Shaping a nanobody against CynR

The target is the HTH-type transcriptional regulator CynR from Silicimonas sp., possibly just one domain of it. Every structure and binding outcome here is computed rather than measured.

Target sequence: MNPLTMKHLRYFEALARLGHFGRAAEDCAITQPALSMQIRELEEIVGAPLVERAARQIRLTALGEDFAARARDPARGRRAG

Starting nanobody: EVQLVESGGGLVQPGGSLRLSCVGSGRSIGDYYMGWYRQAPGQEPEFLARILLPDLSLYADSVKGRFTISRDLAKSTVYLQMDYLKPEDTAVYYCNAIDKRRPGTAWGQGTQVTVSS

Predicted starting complex, target first:
Amino acid sequence: MNPLTMKHLRYFEALARLGHFGRAAEDCAITQPALSMQIRELEEIVGAPLVERAARQIRLTALGEDFAARARDPARGRRAG
Amino acid sequence: EVQLVESGGGLVQPGGSLRLSCVGSGRSIGDYYMGWYRQAPGQEPEFLARILLPDLSLYADSVKGRFTISRDLAKSTVYLQMDYLKPEDTAVYYCNAIDKRRPGTAWGQGTQVTVSS
Repeated sequence: MNPLTMKHLRYFEALARLGHFGRAAEDCAITQPALSMQIRELEEIVGAPLVERAARQIRLTALGEDFAARARDPARGRRAG
Repeated sequence: EVQLVESGGGLVQPGGSLRLSCVGSGRSIGDYYMGWYRQAPGQEPEFLARILLPDLSLYADSVKGRFTISRDLAKSTVYLQMDYLKPEDTAVYYCNAIDKRRPGTAWGQGTQVTVSS
């Protein structure tokens, strides 16, 4: 398992903002499987789900919403990374 | 590997406070993402809190604003300050450590918290 990185924060922020794995992967200039793997790594680091995958469009868990808000602050994100 | 021992549980009245401690040994707790879970009888384990970075901690909605995770690296201890306790907070509380660099998770044996009139 890799430690928490700014890449995890950036990719999760993009997923939260765009609401779709494919669009978020395109925005981040990576493949959708690579994005999905990075999000799974992040969930392993946190120890709880951040994303609910039951619907076609992505829904965040309550924990995912809180994390997304924290990841959007560039100063806080830089200090967090 | 790290060994974790929780303490500080007990019986408390609704509205009261408790501070749980989790002492780690064997390896530095700084090598781990430290967190807390709880489990009530017949329920699935519930994530409560995780320290990701010194200034970034996450909390489950059920405890946000009432519970605070912190750590003291010099004492090799992680804390869970629990305020405004409710009967619904009654559970066994577990300290948890997720290795930052390799697959591996450590759990304590748990400490019982009972919130009752």

Residues are numbered sequentially along each chain, without an antibody numbering scheme. The starting binder rests its CDR2 residues Leu52, Leu56 and Leu58, along with framework Phe47, on a largely hydrophobic surface that includes the target's Val46, Leu63 and Phe67. Its Tyr33, Tyr37 and Arg50 hydrogen-bond to the target backbone at Leu4, Gly47 and Val46, respectively, and its Lys64 forms a salt bridge with the target's Asp66. Mutations are always in the binder.

Trial 1. Phenylalanine goes in place of Leu56, which packs against the target's Arg70. The model predicts improved binding, and this becomes the running best. The ring keeps Arg70 and also reaches the target's Phe67, while the binder's Asp55 gains a backbone hydrogen bond to Arg70. A broad aromatic face probably covers both target residues better than leucine can.

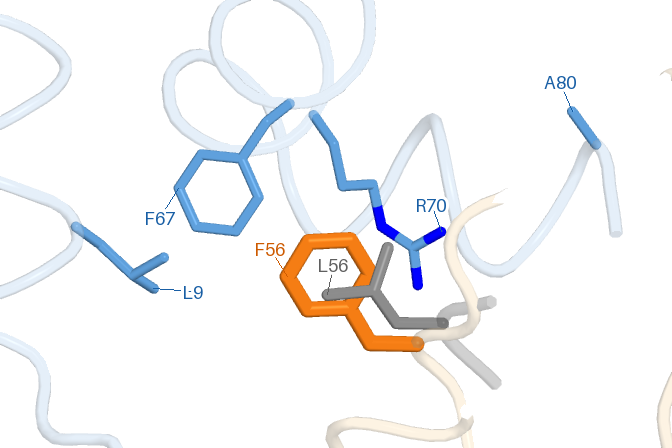
Phenylalanine (orange) in place of Leu56 (gray), with target residues including Phe67 and Arg70 in blue. The close-ups each come from a single predicted structure, whose polar contacts are dashed; the description keeps to bonds found in a majority of the models.

Trial 2. Valine goes in place of Leu53, which rests on the target's Leu4, and tyrosine in place of Phe56, which lies against Phe67 and Arg70. The pair is predicted to reduce affinity and is dropped. The shorter valine only grazes Leu4. Tyrosine keeps both partners, but the hydrogen bond from the binder's Asp55 disappears. Either mutation could be responsible.

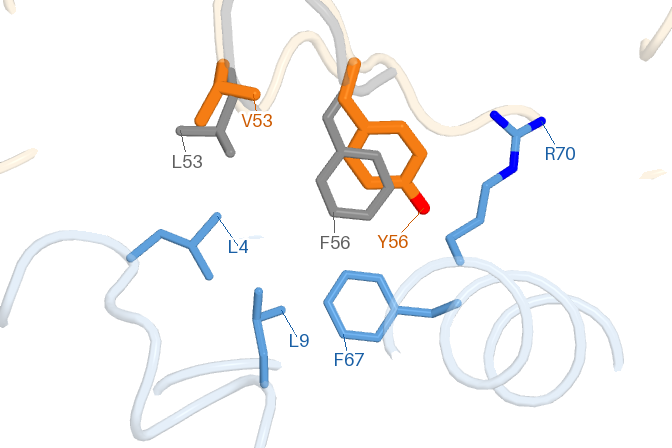
Valine in place of Leu53 and tyrosine in place of Phe56, near the target's Leu4, Phe67 and Arg70.

Trial 3. Leucine goes in place of Tyr33, the CDR1 residue that hydrogen-bonds to the target's Leu4 backbone and packs against Leu4 and Ile45. Predicted affinity falls sharply, and tyrosine stays. The model cannot place this binder reliably, suggesting that hydrophobicity without tyrosine's reach and hydroxyl is insufficient.

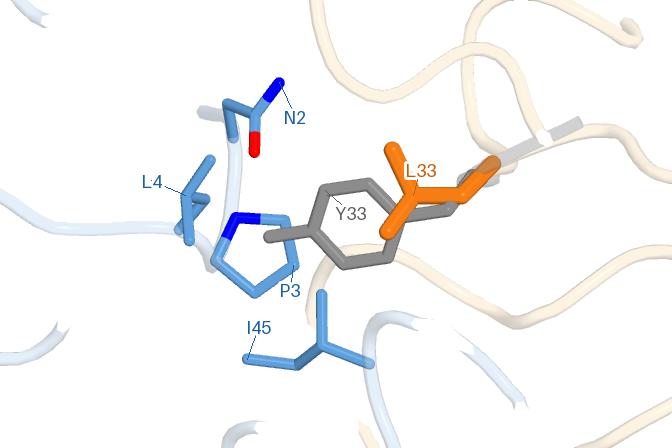
Leucine in place of Tyr33, near the target's Pro3, Leu4 and Ile45.

Trial 4. Aspartate goes in place of the same Tyr33, beside the target's Leu4 and Ile45. According to the model, binding decreases greatly, again with no dependable pose, so the mutation is discarded. Like leucine, aspartate probably cannot supply the ring's packing and hydrogen bond together, and it brings charge to a nonpolar spot.

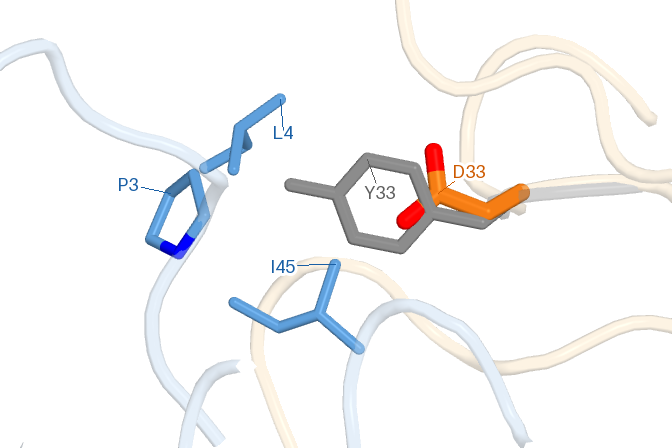
Aspartate in place of Tyr33, near the target's Pro3, Leu4 and Ile45.

Trial 5. Asparagine goes in place of Tyr59, a CDR2 residue that brushes the target's Leu63 and Asp66. The computed effect on binding is about neutral, and the running best stands. Asparagine still skims Leu63, while the binder's Asp61 leaves the like-charged Asp66 and settles against the target's Ala62. Tyrosine's ring seems dispensable here.

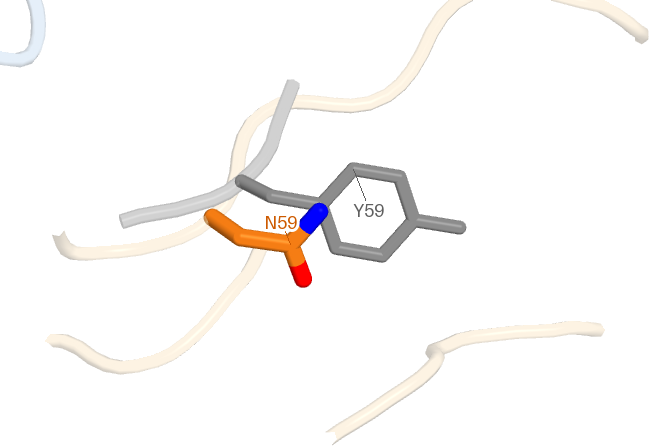
Asparagine in place of Tyr59, with no target residue close enough to be drawn.

Trial 6. Tyrosine goes in place of Phe56, this time alone, at the contact with the target's Phe67 and Arg70. The model predicts impaired binding, so phenylalanine remains. The ring keeps both contacts, but the binder's Asp55 again loses its hydrogen bond to Arg70, perhaps because the added hydroxyl shifts the loop. Tyrosine could therefore account for trial 2, leaving valine's effect uncertain.

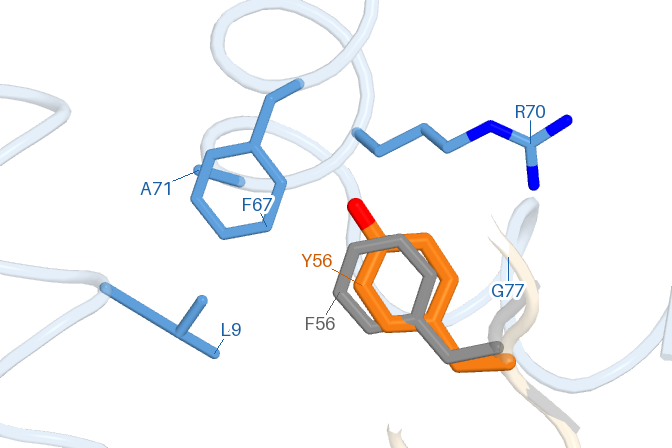
Tyrosine in place of Phe56, near the target's Phe67, Arg70 and Ala71.

Trial 7. Arginine goes in place of Phe56, against the target's Phe67 and Arg70, and phenylalanine in place of Ile98, a CDR3 residue loosely bordering Met1 and the stretch from Glu44 to Gly47. Together they are predicted to reduce affinity severely and are not kept. No reliable pose emerges. Repulsion from Arg70 and crowding at position 98 are both plausible, but cannot be separated.

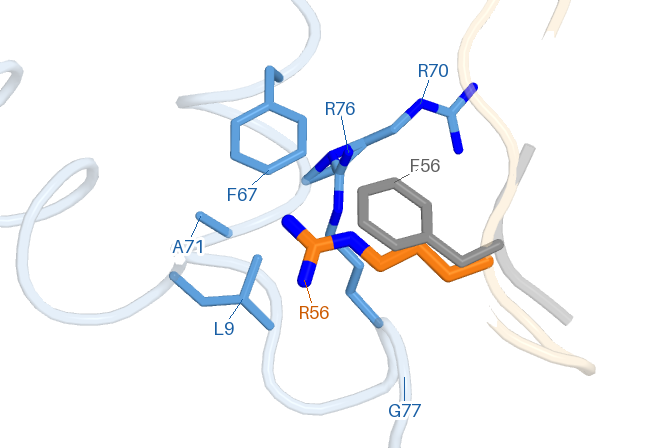
Arginine in place of Phe56, near the target's Phe67, Arg70 and Arg76.

Trial 8. Lysine goes in place of the loosely seated Ile98, and proline in place of Asp99, which just reaches the target's Met1. Predicted affinity increases, and both mutations enter the running best. Lysine forms a salt bridge with the target's Glu44 and packs against Gly47, while proline only brushes Met1. The charge pair is an attractive explanation, although proline may also help by stiffening CDR3.

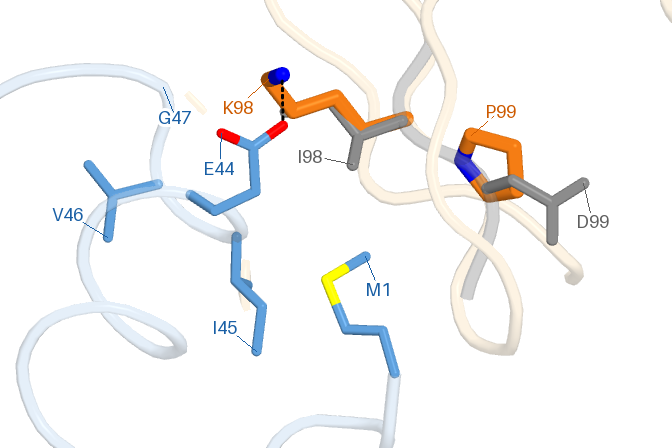
Lysine in place of Ile98 and proline in place of Asp99, near the target's Met1, Glu44 and Gly47.

Trial 9. Glycine goes in place of Lys100, which lightly touches the target's first three residues. According to the model, binding decreases, and lysine is retained. Glycine still skims Met1 and Pro3, but the binder's Lys98 loses its packing against Gly47. The extra backbone flexibility may loosen CDR3.

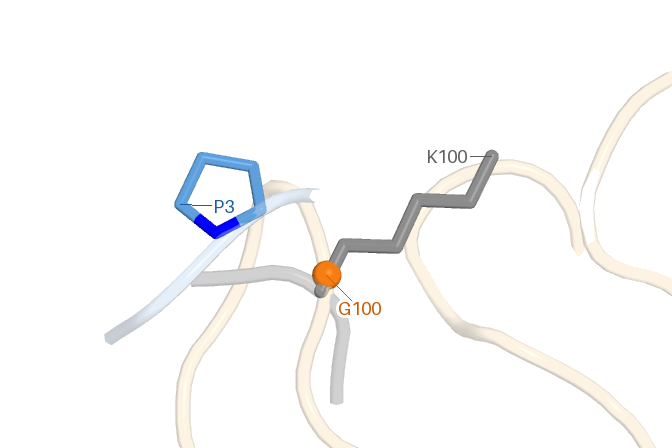
Glycine in place of Lys100, near the target's Pro3.

Trial 10. Leucine goes in place of Phe56 and isoleucine in place of Lys98, restoring the original residues where the running best meets the target's Phe67, Arg70, Glu44 and Gly47. The computed effect is unfavorable, so neither is adopted. Leucine keeps only Arg70, and isoleucine trades the salt bridge for contact with Met1. Both losses may contribute.

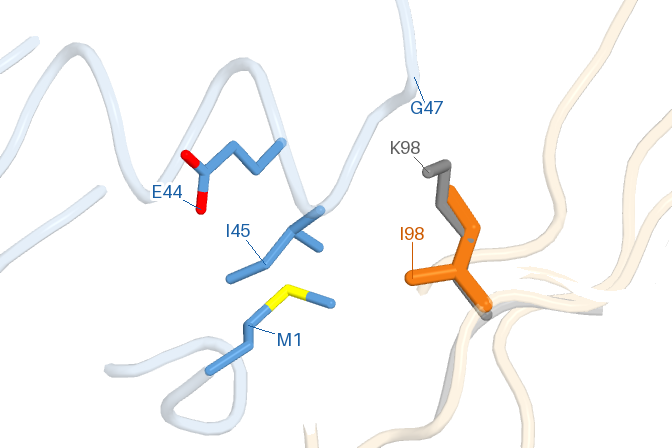
Isoleucine in place of Lys98, near the target's Met1, Glu44 and Gly47.

Trial 11. Lysine goes in place of Arg101, which rests against the target's Pro3. The model predicts essentially unaltered binding, and the running best keeps arginine. Lysine gives up Pro3 and only grazes Met1, so that packing probably contributes little.

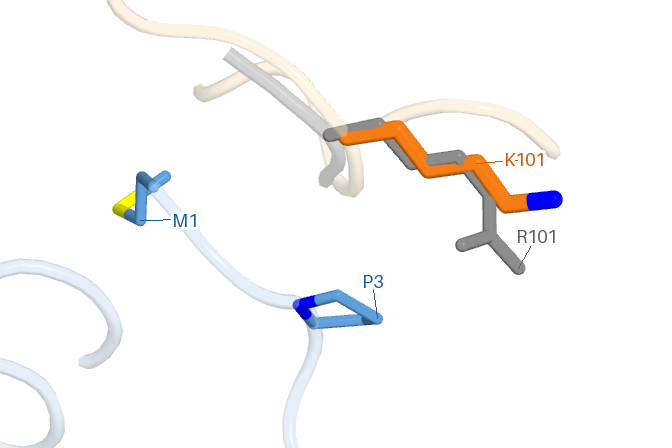
Lysine in place of Arg101, near the target's Met1 and Pro3.

Trial 12. Valine goes in place of Tyr59, on the fringe of the target's Leu63 and Asp66. It is predicted to enhance affinity and joins the running best. Valine touches those residues just as faintly, the binder's Asp61 meets the target's Ala62, and Lys98 loses its packing on Gly47. Asparagine brought the same Ala62 contact without a gain, so the contacts do not explain this result.

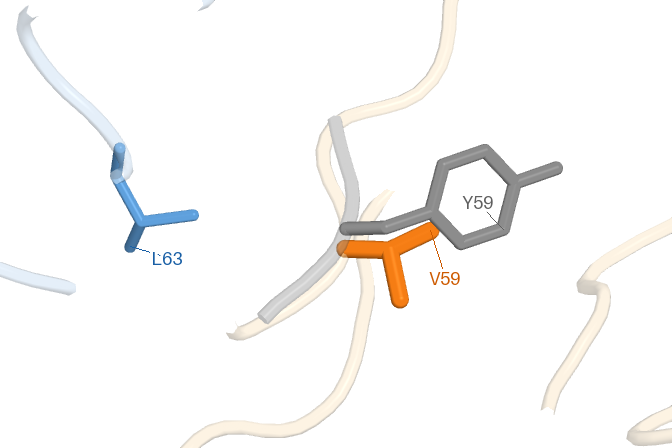
Valine in place of Tyr59, near the target's Leu63.

Trial 13. Tryptophan goes in place of Leu58, which nestles against the target's Val46, Asp66 and Phe67. Predicted affinity drops steeply, and leucine stays. The model finds no convincing arrangement for the complex, probably because the bulky indole cannot fit a space that leucine already fills.

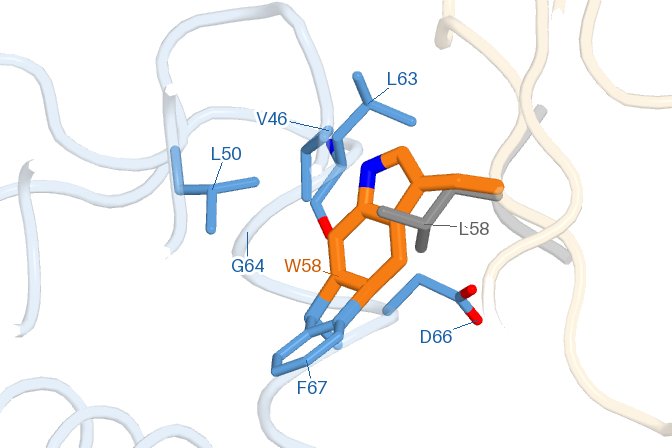
Tryptophan in place of Leu58, near the target's Val46, Leu63, Asp66 and Phe67.

Trial 14. Tyrosine goes in place of Arg50, which packs against the target's Val46 and hydrogen-bonds to its backbone. According to the model, binding decreases greatly, and the mutation is set aside. The binder takes a different pose, with tyrosine on the target's Leu4 and Leu9. Arginine's long, flexible hydrogen-bond donor appears to help fix the original orientation.

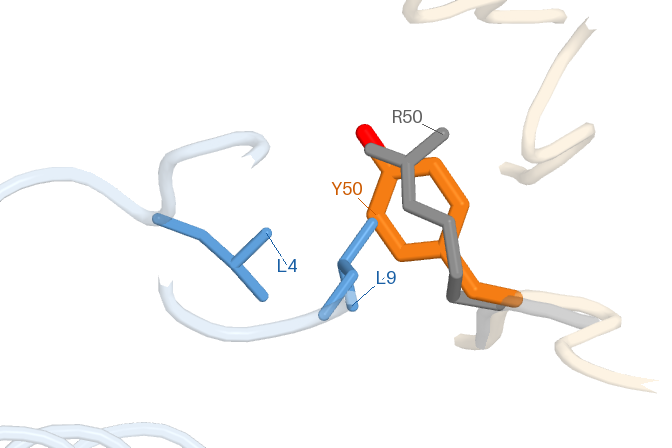
Tyrosine in place of Arg50, near the target's Leu4 and Leu9, with the old binder laid onto the new pose.

Trial 15. Leucine goes in place of Lys98, which now holds the target's Glu44 through a salt bridge, packing and a hydrogen bond to its backbone. The computed effect is strongly unfavorable, so lysine stays. Leucine packs against Met1 and Ile45 instead, with no charge to offer Glu44. This single mutation supports a role for lysine in the gain of trial 8, while proline's share remains unknown.

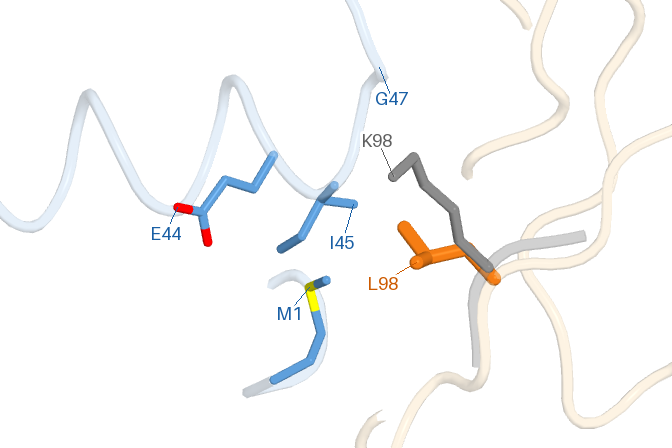
Leucine in place of Lys98, near the target's Met1, Glu44 and Ile45.

Trial 16. Isoleucine goes in place of Asp55, which in the running best forms a salt bridge with the target's Arg70. The model predicts impaired binding, and aspartate is kept. Isoleucine makes only slight contact with Arg70. The binder's Ser57 gains a backbone hydrogen bond to that arginine, but apparently cannot make up for the lost charge pair.

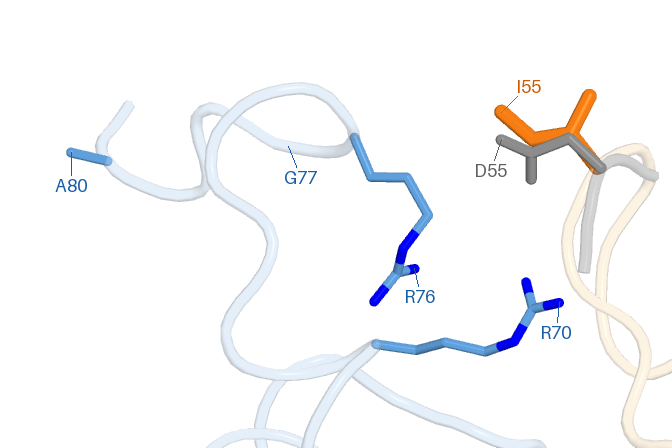
Isoleucine in place of Asp55, near the target's Arg70 and Arg76.

The overall best is the design from trial 12, carrying Phe56, Val59, Lys98 and Pro99. It is predicted to bind far better than the start, with a confidently modelled interface.

Final nanobody: EVQLVESGGGLVQPGGSLRLSCVGSGRSIGDYYMGWYRQAPGQEPEFLARILLPDFSLVADSVKGRFTISRDLAKSTVYLQMDYLKPEDTAVYYCNAKPKRRPGTAWGQGTQVTVSS

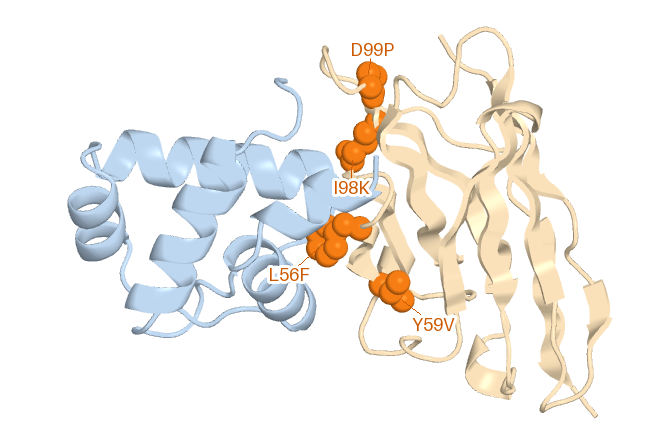
The final complex, with the target in pale blue, the binder in pale orange and the side chains that differ from the start as orange spheres.

Against this target, the predictions favor a snug hydrophobic center bordered by complementary charges. The binder's Leu58 and Phe56 cover the target's Val46, Phe67 and Arg70, supported by Phe47 and Leu52, which were not varied. Position 58 suits a medium-sized hydrophobic side chain, and position 56 prefers phenylalanine to leucine or tyrosine. Tyr33 and Arg50 each combine packing with a hydrogen bond to the target backbone. Around them, the models favor a positive charge at 98 for the target's Glu44 and a negative one at 55 for its Arg70.

At the edges, position 101 accepts either arginine or lysine, and valine is preferred at 59 for unclear reasons. The predictions argue against shrinking Tyr33, swapping Arg50 for tyrosine, crowding position 58, putting glycine at 100, or trading the salt bridges at 55 and 98 for hydrophobic side chains.